Binder variants against a putative 3-methyladenine DNA glycosylase

The target is a putative 3-methyladenine DNA glycosylase from Burkholderiaceae, possibly one domain of the full protein. Its binding site is built largely from loops and is rich in arginine and tyrosine.

Target sequence: MKTSALEVGDSRAAPVAIIALAREELPVDTVQLARFMVGKYLVHDLPQGRVSGRLVETEAYPLGDSTSHAYRGLRRYNAALFRPPGHAYVRLVYGASYMINMSAEAEGLGAAVLFRAVEPVGGIALMRERRGEVAAIDLARGPGRLCAAFDIGPEHDGADLCAGGALWIGRAADESARAASRAVAATKRIGLSREMHALLRFYEPGSPFVSGPKRLLTAAR

The binder is an 88-residue minibinder that faces this site with its second and third helices.

Starting sequence: PPRTVDQIAALMDEVIAEFARQLREVAAAGSGDDAQDEMELIGRAQGNKMNDLYDEYKALEPNATDAEKARIEELEDKFDDVEDRYGR

Predicted starting complex, target first:
């Protein structure tokens, strides 16, 4: 029997066994889904190896939300938002970075959860190749950063994250043993002047991997 | 008095122009993670302004001409193109 020296004294170095989430496990309500996804895993099986990480920050865009890309209805670019729950909506924003949402609620309705930040778990060397000279904590703490780290791009728009493809969502195999120790906090979404009364940004309190300016994290309650 | 469709369209053009200007200014000042974070904030702010004007237009839409409806759709496409550098 051979044991990696990294497994001794560093539980974060041990592989996390990740089990695919079935579509039927996803909460129907968008806000509950956004909260549910904090602590879940994003996985991309690449030819070079698997990259994986634990979602630490999400935002909900429920039906009728005036800040959503679905607010003005179906557009040429946003069809994936209107698919059944669990489909990726991937869009290049501002010429600089992609973001990934997951469709929520019944087909045709246009609700979604934005994945904002991930704590890297596996494939960190591959993430560094894509992210360049950044601190490890900055690999995937932001919507654009996580897409770059996970090699998520336009070819993933519309992908079914629950159908056994290369890009998928999962849970830790030992999630039941972990669940009582995890907290999920709610706060206002970053940079939005509409719908400000709603607490639609969900995050793992105390995680250094949560996105946005640090001053906004200290204002959260 | 309430704005006309033409006045709303002119304001949408102004939002689109300012959005593009702000993104160019951030790109000229730097690159990397900080620039991307700032561009996200700009996009959310300008998107909110477009949606405010869209709400005003929706109140007029039942009586808008086909040409007026097409003009608004064109402006929405133009805004989306600023967001998606690869849009045509």
């Amino acid at each position: 029997m051979k044991t990696s020296a990294l497994e001794v004294g560093d539980s974060r170095a041990a592989p996390v066994a990740i089990i695919a989430l079935a579509r039927e496990e996803l909460p129907v309500d968008t806000v509950q889904l956004a909260r549910f996804m904090v602590g879940k895993y994003l996985v991309h099986d690449l030819p070079q190896g698997r990259v994986s990480g634990r979602l630490v920050e999400t935002e909900a865009y429920p039906l009728g939300d005036s800040t959503s890309h679905a607010y003005r209805g179906l557009r040429r670019y946003n069809a994936a938002l209107f698919r059944p729950p669990g489909h990726a909506y991937v869009r290049l924003v501002y010429g600089a970075s992609y973001m990934i949402n997951m469709s929520a609620e019944a087909e045709g309705l246009g609700a979604a959860v934005l994945f904002r930040a991930v704590e890297p778990v596996g494939g960190i060397a591959l993430m560094r190749e894509r992210r360049g000279e950044v601190a490890a904590i900055d690999l995937a703490r932001g919507p654009g950063r996580l897409c770059a780290a996970f090699d998520i791009g336009p070819e993933h728009d519309g992908a079914d994250l629950c159908a056994g493809g290369a890009l998928w969502i999962g849970r830790a195999a030992d999630e039941s043993a972990r669940a009582a120790s995890r907290a999920v906090a709610a706060t206002k979404r970053i940079g939005l002047s509409r719908e400000m009364h709603a607490l639609l940004r969900f995050y793992e309190p105390g995680s250094p991997f949560v996105s946005g300016p640090k001053r906004l994290l200290t204002a959260a309650r | 008095p309430p704005r006309t469709v033409d006045q709303i369209a002119a304001l949408m053009d102004e939002v689109i122009a300012e959005f593009a200007r702000q993104l160019r200014e951030v790109a000229a000042a730097g690159s990397g993670d900080d620039a991307q974070d700032e561009m996200e904030l700009i996009g959310r702010a300008q998107g909110n302004k477009m949606n405010d004007l869209y709400d005003e237009y929706k109140a007029l839409e039942p009586n808008a001409t086909d040409a007026e409806k097409a003009r608004i759709e064109e402006l929405e496409d133009k805004f989306d193109d600023v967001e998606d550098r690869y849009g045509r």

All structures and binding outcomes here are computational estimates, and none has been measured. Each mutant is made from, and compared with, the best design so far, called the incumbent.

1. The Q36V change seems to do nothing to predicted binding. Gln36, in binder helix 2, rests against target Ala96, while the shorter valine only grazes Ala96 and Ser97. Binder Glu83 gains a backbone hydrogen bond with target Gly95, which may offset the lost packing. The starting design remains the incumbent.

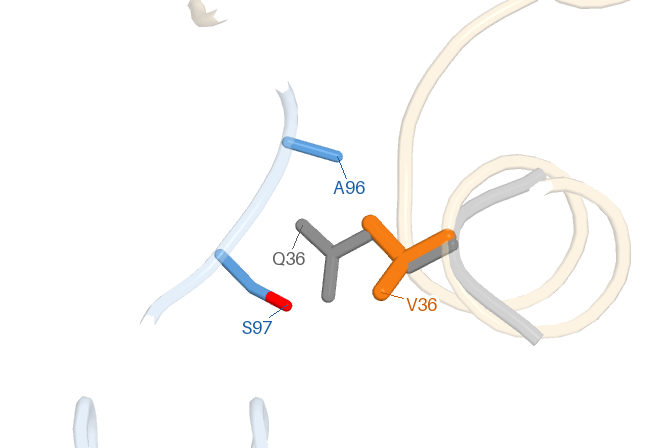
Q36V beside target Ala96 and Ser97, with the old side chain gray, the new one orange and target residues blue. These views use one predicted model apiece and draw its polar contacts as dashes; some don't hold up in repeat predictions, and the text doesn't count them.

2. Summary for R44F/E76Y: a predicted setback. Arg44 in binder helix 2 forms a salt bridge with target Glu59 and hydrogen bonds to Tyr61 and the Ile190 backbone. Glu76 in helix 3 pairs with target Arg72 and Arg75. Neither aromatic replacement can be placed reliably. Lost charge pairing is a plausible cause, but the edits cannot be judged separately. Both are dropped.

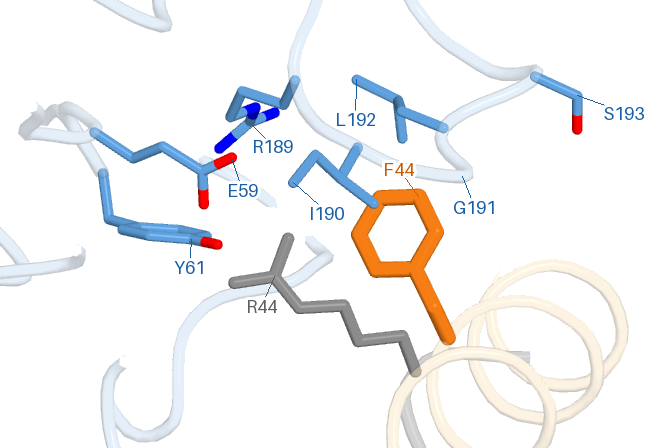
R44F with target Glu59, Tyr61 and the loop from Arg189 to Ser193.

3. The binder bearing L41I is predicted to engage the target about as tightly as the incumbent does. Leu41 in helix 2 only brushes target Ile190 and Gly191, and isoleucine makes no lasting contact, so little seems to be at stake here. Leucine stays.

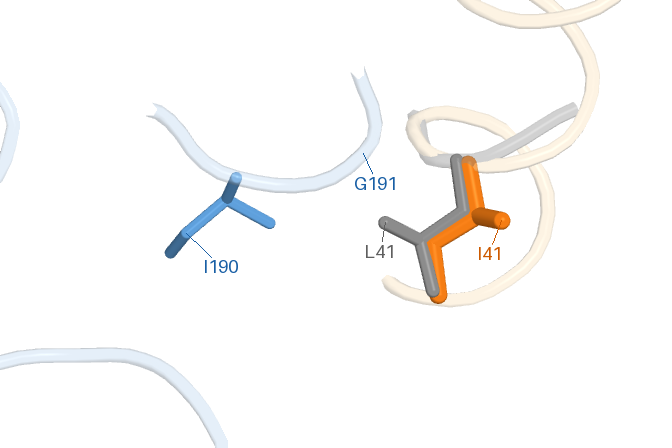
L41I near target Ile190 and Gly191.

4. For R44I/D55N/R88E, the computed consequence for complex formation is no real difference. Binder Ile44 lies against target Ile190 and Gly191 without arginine's polar bonds. Asn55 in helix 2 keeps the hydrogen bond to target Tyr71 but loses the salt bridge to Arg194, and the binder's terminal residue 88 has no stable contact either way. New contacts from binder Asp84 and Tyr86 to target Gly95 and Tyr94 may compensate. The incumbent stands.

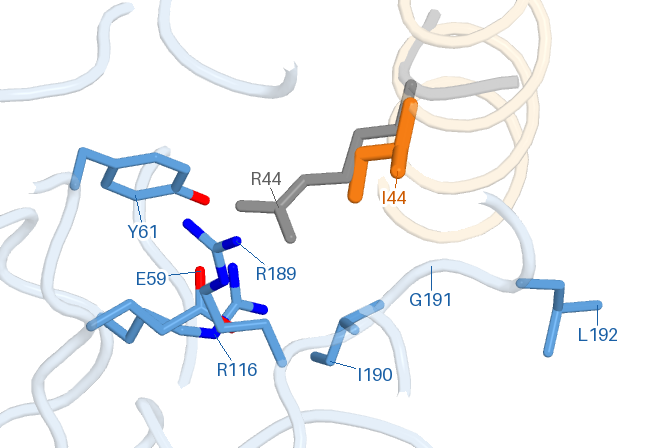
R44I among target Glu59, Tyr61, Arg116, Ile190 and Gly191.

5. The predicted effect of D84E on binding is strongly favorable. Asp84, near the end of binder helix 3, hardly reaches target Arg91 and Leu92. Glutamate, with the same charge and one more methylene, packs against Leu92, and its backbone hydrogen bonds with those of target Tyr94 and Gly95. Binder Glu83 adds contacts to target His69 and Val93, and binder Gln36 bonds to the Tyr94 backbone. The extra reach probably seats this whole end of the helix. D84E is carried forward.

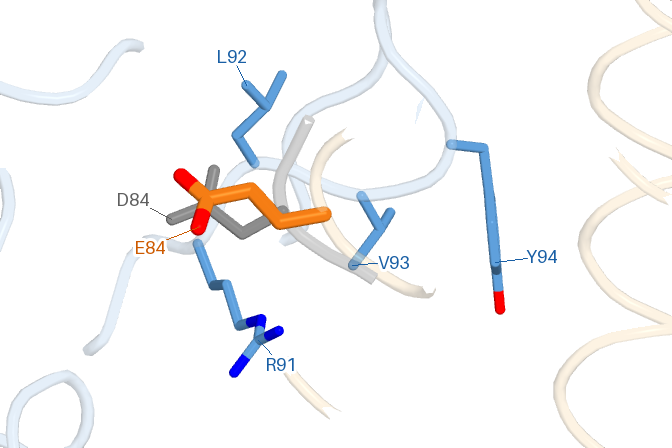
D84E alongside target Arg91, Leu92, Val93 and Tyr94.

6. Given R44Q/Y86V, binding is expected to be greatly diminished. Binder Gln44 loses the bonds to target Glu59, Tyr61 and Ile190. In the binder's tail, Val86 still touches target Tyr94 but lacks tyrosine's hydrogen bond to its backbone. Three hydrogen bonds that arrived with D84E also disappear, suggesting that the disturbance spreads beyond the edited positions. Neither edit is kept.

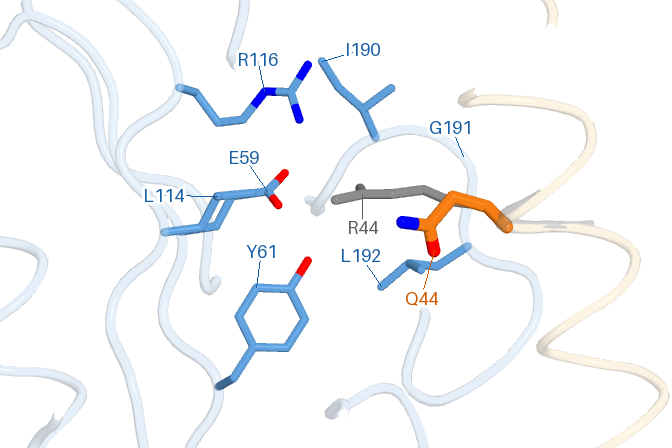
R44Q with target Glu59, Tyr61, Leu114, Arg116 and Ile190 to Leu192.

7. The A45G/N48Y change seems to leave predicted binding where it is. In binder helix 2, Gly45 gives up a marginal contact with target Gly191. Tyr48 trades asparagine's hydrogen bond to target Ser193 and contact with Arg194 for packing against Thr67 and Leu92's distant loop counterpart, Leu192, while binder Arg44 loses some packing. Gains and losses appear to cancel, and the incumbent stays.

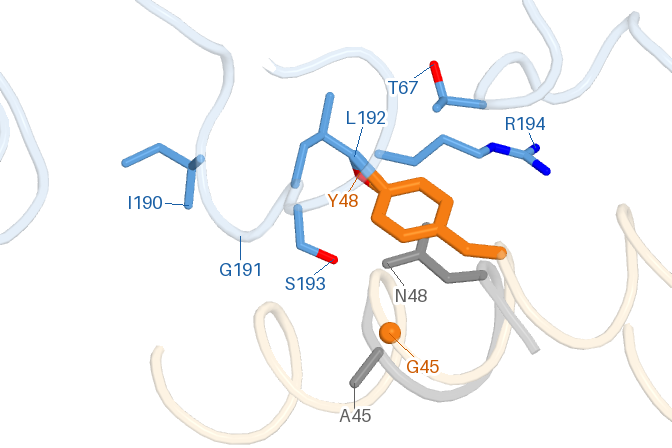
N48Y and A45G beside target Thr67 and Ile190 to Arg194.

8. Summary for D33L: a setback in predicted binding. Asp33, early in binder helix 2, forms salt bridges with target Arg131 and Arg145. Leucine touches both but cannot balance their charge, and a new bridge from binder Asp34 to Arg145 apparently falls short of replacing the pair. Aspartate is retained.

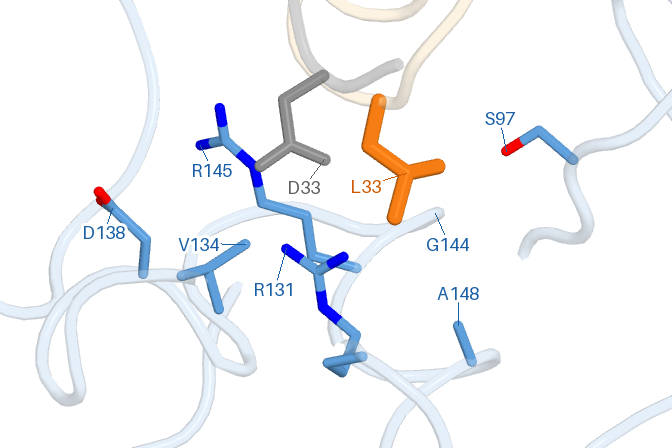
D33L among target Arg131, Val134, Asp138, Gly144 and Arg145.

9. The binder bearing N51G is predicted to engage the target more tightly than the incumbent does. Asn51 in helix 2 hydrogen bonds to the target Ser66 backbone and lies against Tyr71 and Arg194. Glycine replaces these contacts with a backbone hydrogen bond to Arg194. One turn away, binder Asn48 gains bonds to the backbone of target Gly191 and Ser193, plus packing against Leu192. Removing the asparagine may let the helix settle better against this loop. N51G is carried forward.

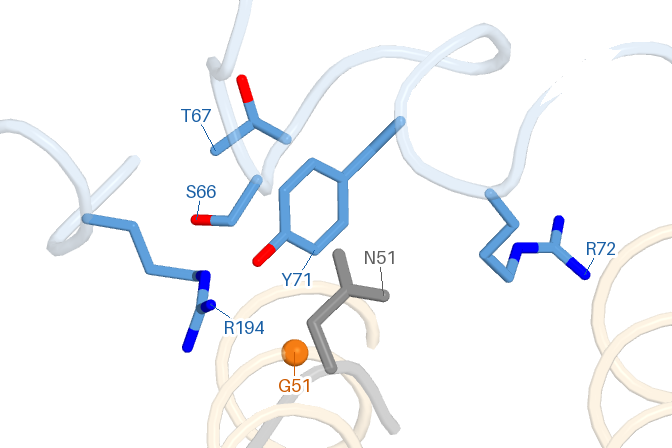
N51G with target Ser66, Thr67, Tyr71, Arg72 and Arg194.

10. For R44V, the modelled consequence for complex formation is a loss. Valine preserves packing against target Gly191 and Leu192 but cannot bond to Glu59, Tyr61 or the Ile190 backbone. This single edit suggests that arginine's polar network matters. Isoleucine may be tolerated in mutant 4 because of its greater bulk or its different background. Binder Arg44 stays.

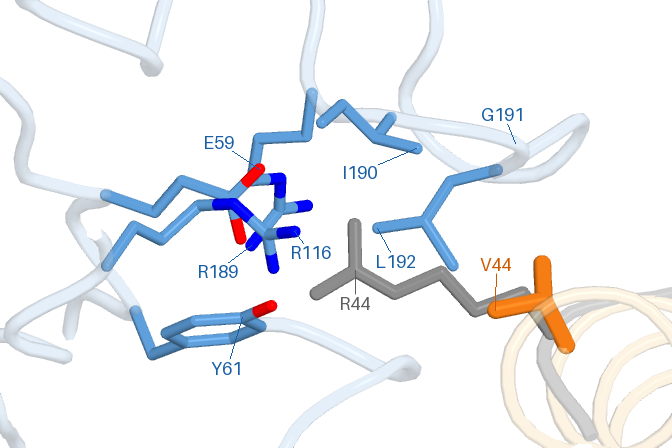
R44V facing target Glu59, Tyr61, Arg116 and Arg189 to Leu192.

11. The computed effect of N48D/G51T/R85G on binding is favorable. Binder Asp48 hydrogen bonds to the target Ser193 side chain and the backbone of Ser193 and Arg194, a setting that should suit a carboxylate. Binder Thr51 fits against target Ser66, Tyr71 and Arg194. At the end of helix 3, Gly85 gives up packing against target Leu92 but removes a positive charge near a basic surface. No edit can take sole credit, and all three are carried forward.

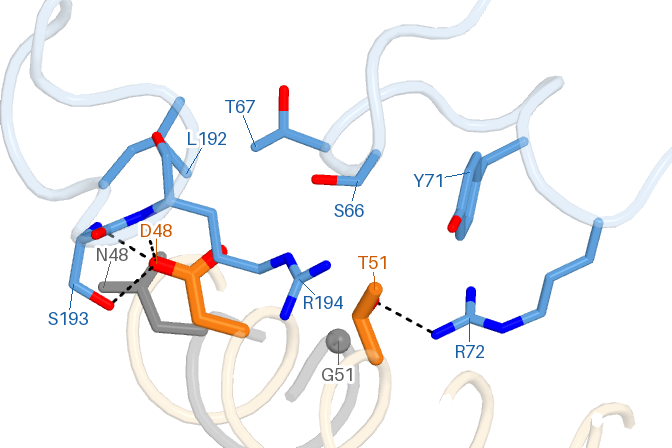
N48D and G51T with target Ser66, Tyr71 and Leu192 to Arg194.

12. Given E40I, the model expects sharply diminished binding. Glu40 in binder helix 2 forms a salt bridge with target Arg116. Isoleucine instead packs against target Tyr94 and Met99, and binder Gln36 and Tyr86 lose their hydrogen bonds to the Tyr94 backbone. Nonpolar contact seems a poor exchange for depriving that arginine of its partner. The edit is dropped.

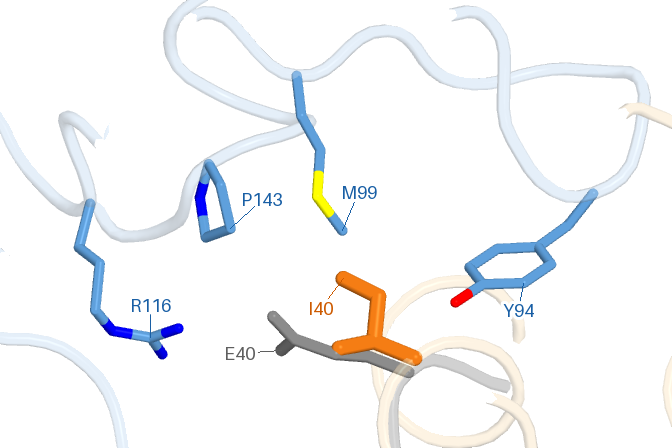
E40I among target Tyr94, Met99, Arg116 and Pro143.

13. The E40W/T51W/D80F change seems to hurt predicted binding severely. Binder Trp40 spreads over target Val93, Tyr94, Met99, Leu114 and Pro143 but forfeits the Arg116 salt bridge. Binder Trp51 leaves target Ser66 and Tyr71 for Arg72, still touching Arg194. Phe80 in helix 3 packs against target His69, Tyr77 and Arg91, losing aspartate's bridge to Arg75 and hydrogen bond to Tyr77. Lost charge pairing would agree with mutant 12, though each edit's share is unknown. None is kept.

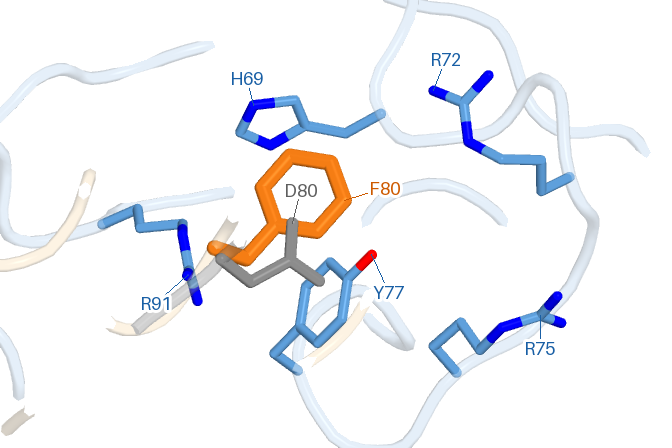
D80F with target His69, Arg72, Arg75, Tyr77 and Arg91.

14. Summary for T51V: a neutral change in predicted binding. Valine has nearly the shape of threonine and meets the same target residues, Ser66, Tyr71 and Arg194, so the hydroxyl appears dispensable. The incumbent keeps Thr51.

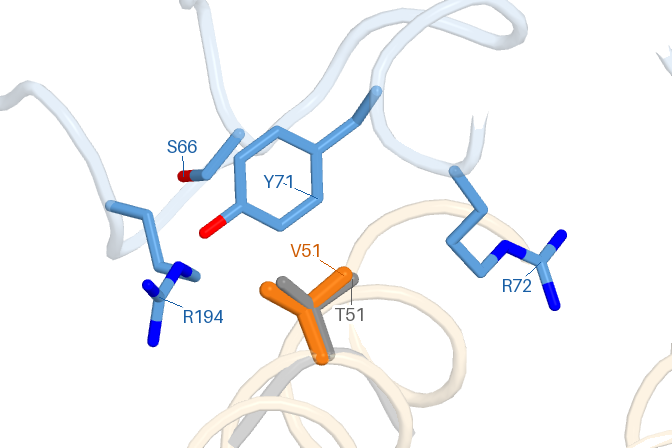
T51V beside target Ser66, Tyr71, Arg72 and Arg194.

15. The binder bearing M50F/Y86G is predicted to engage the target more tightly than the incumbent does. Met50 in helix 2 has no persistent target contact, and phenylalanine only skims target Arg72. Binder Gly86 gives up tyrosine's packing and hydrogen bond with target Tyr94, and binder Thr51 loses touch with target Ser66. The contacts do not explain this gain. Both edits are kept.

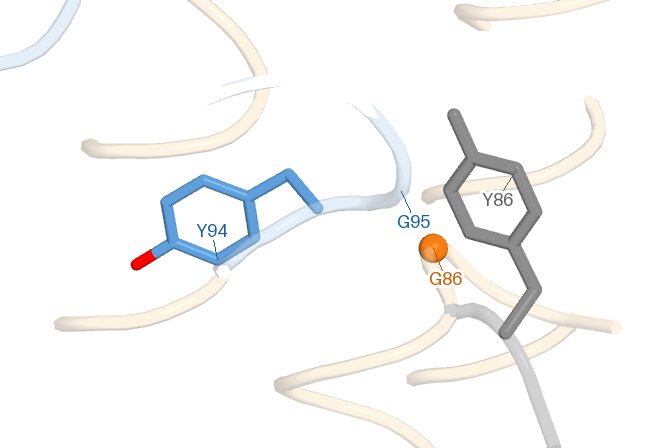
Y86G next to target Tyr94 and Gly95.

Mutant 15 is the best design overall. It differs from the start by N48D/M50F/N51T/D84E/R85G/Y86G, ranks far above it in predicted binding, and has a confidently modelled interface.

Final sequence: PPRTVDQIAALMDEVIAEFARQLREVAAAGSGDDAQDEMELIGRAQGDKFTDLYDEYKALEPNATDAEKARIEELEDKFDDVEEGGGR

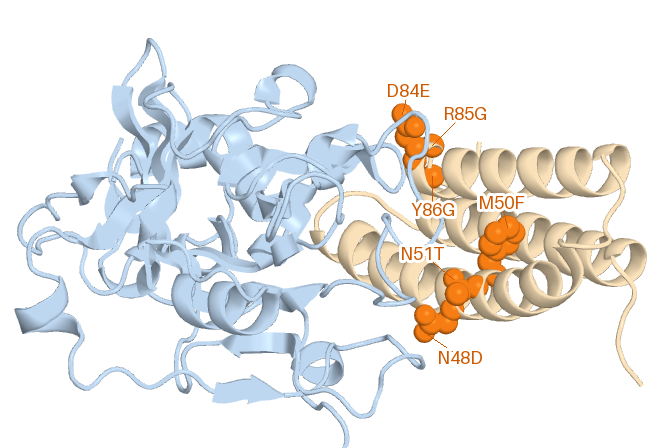
The final complex, with the target pale blue, the binder pale orange and side chains that differ from the start as orange spheres.

The predictions favor an acidic binder face matched to the target's arginines. Single edits support Glu40 against target Arg116 and Asp33 against target Arg131 and Arg145. Binder Asp52 and Asp55 pair with target Arg194, and the acids of helix 3 meet target Arg72, Arg75, Arg76 and Arg91, though these bridges are not tested individually. Binder position 44 is the exception, where arginine suits target Glu59 and Tyr61.

The predictions also favor a close fit to the target's loops. On the binder, this means glutamate rather than aspartate at 84, beside target Leu92 to Gly95, and a compact glycine, threonine or valine at 51. Asp48, Phe50, Gly85 and Gly86 are supported only in combination, while positions 36 and 41 tolerate the substitutions tried. The main thing to avoid is trading a salt bridge for hydrophobic packing, above all at binder position 40.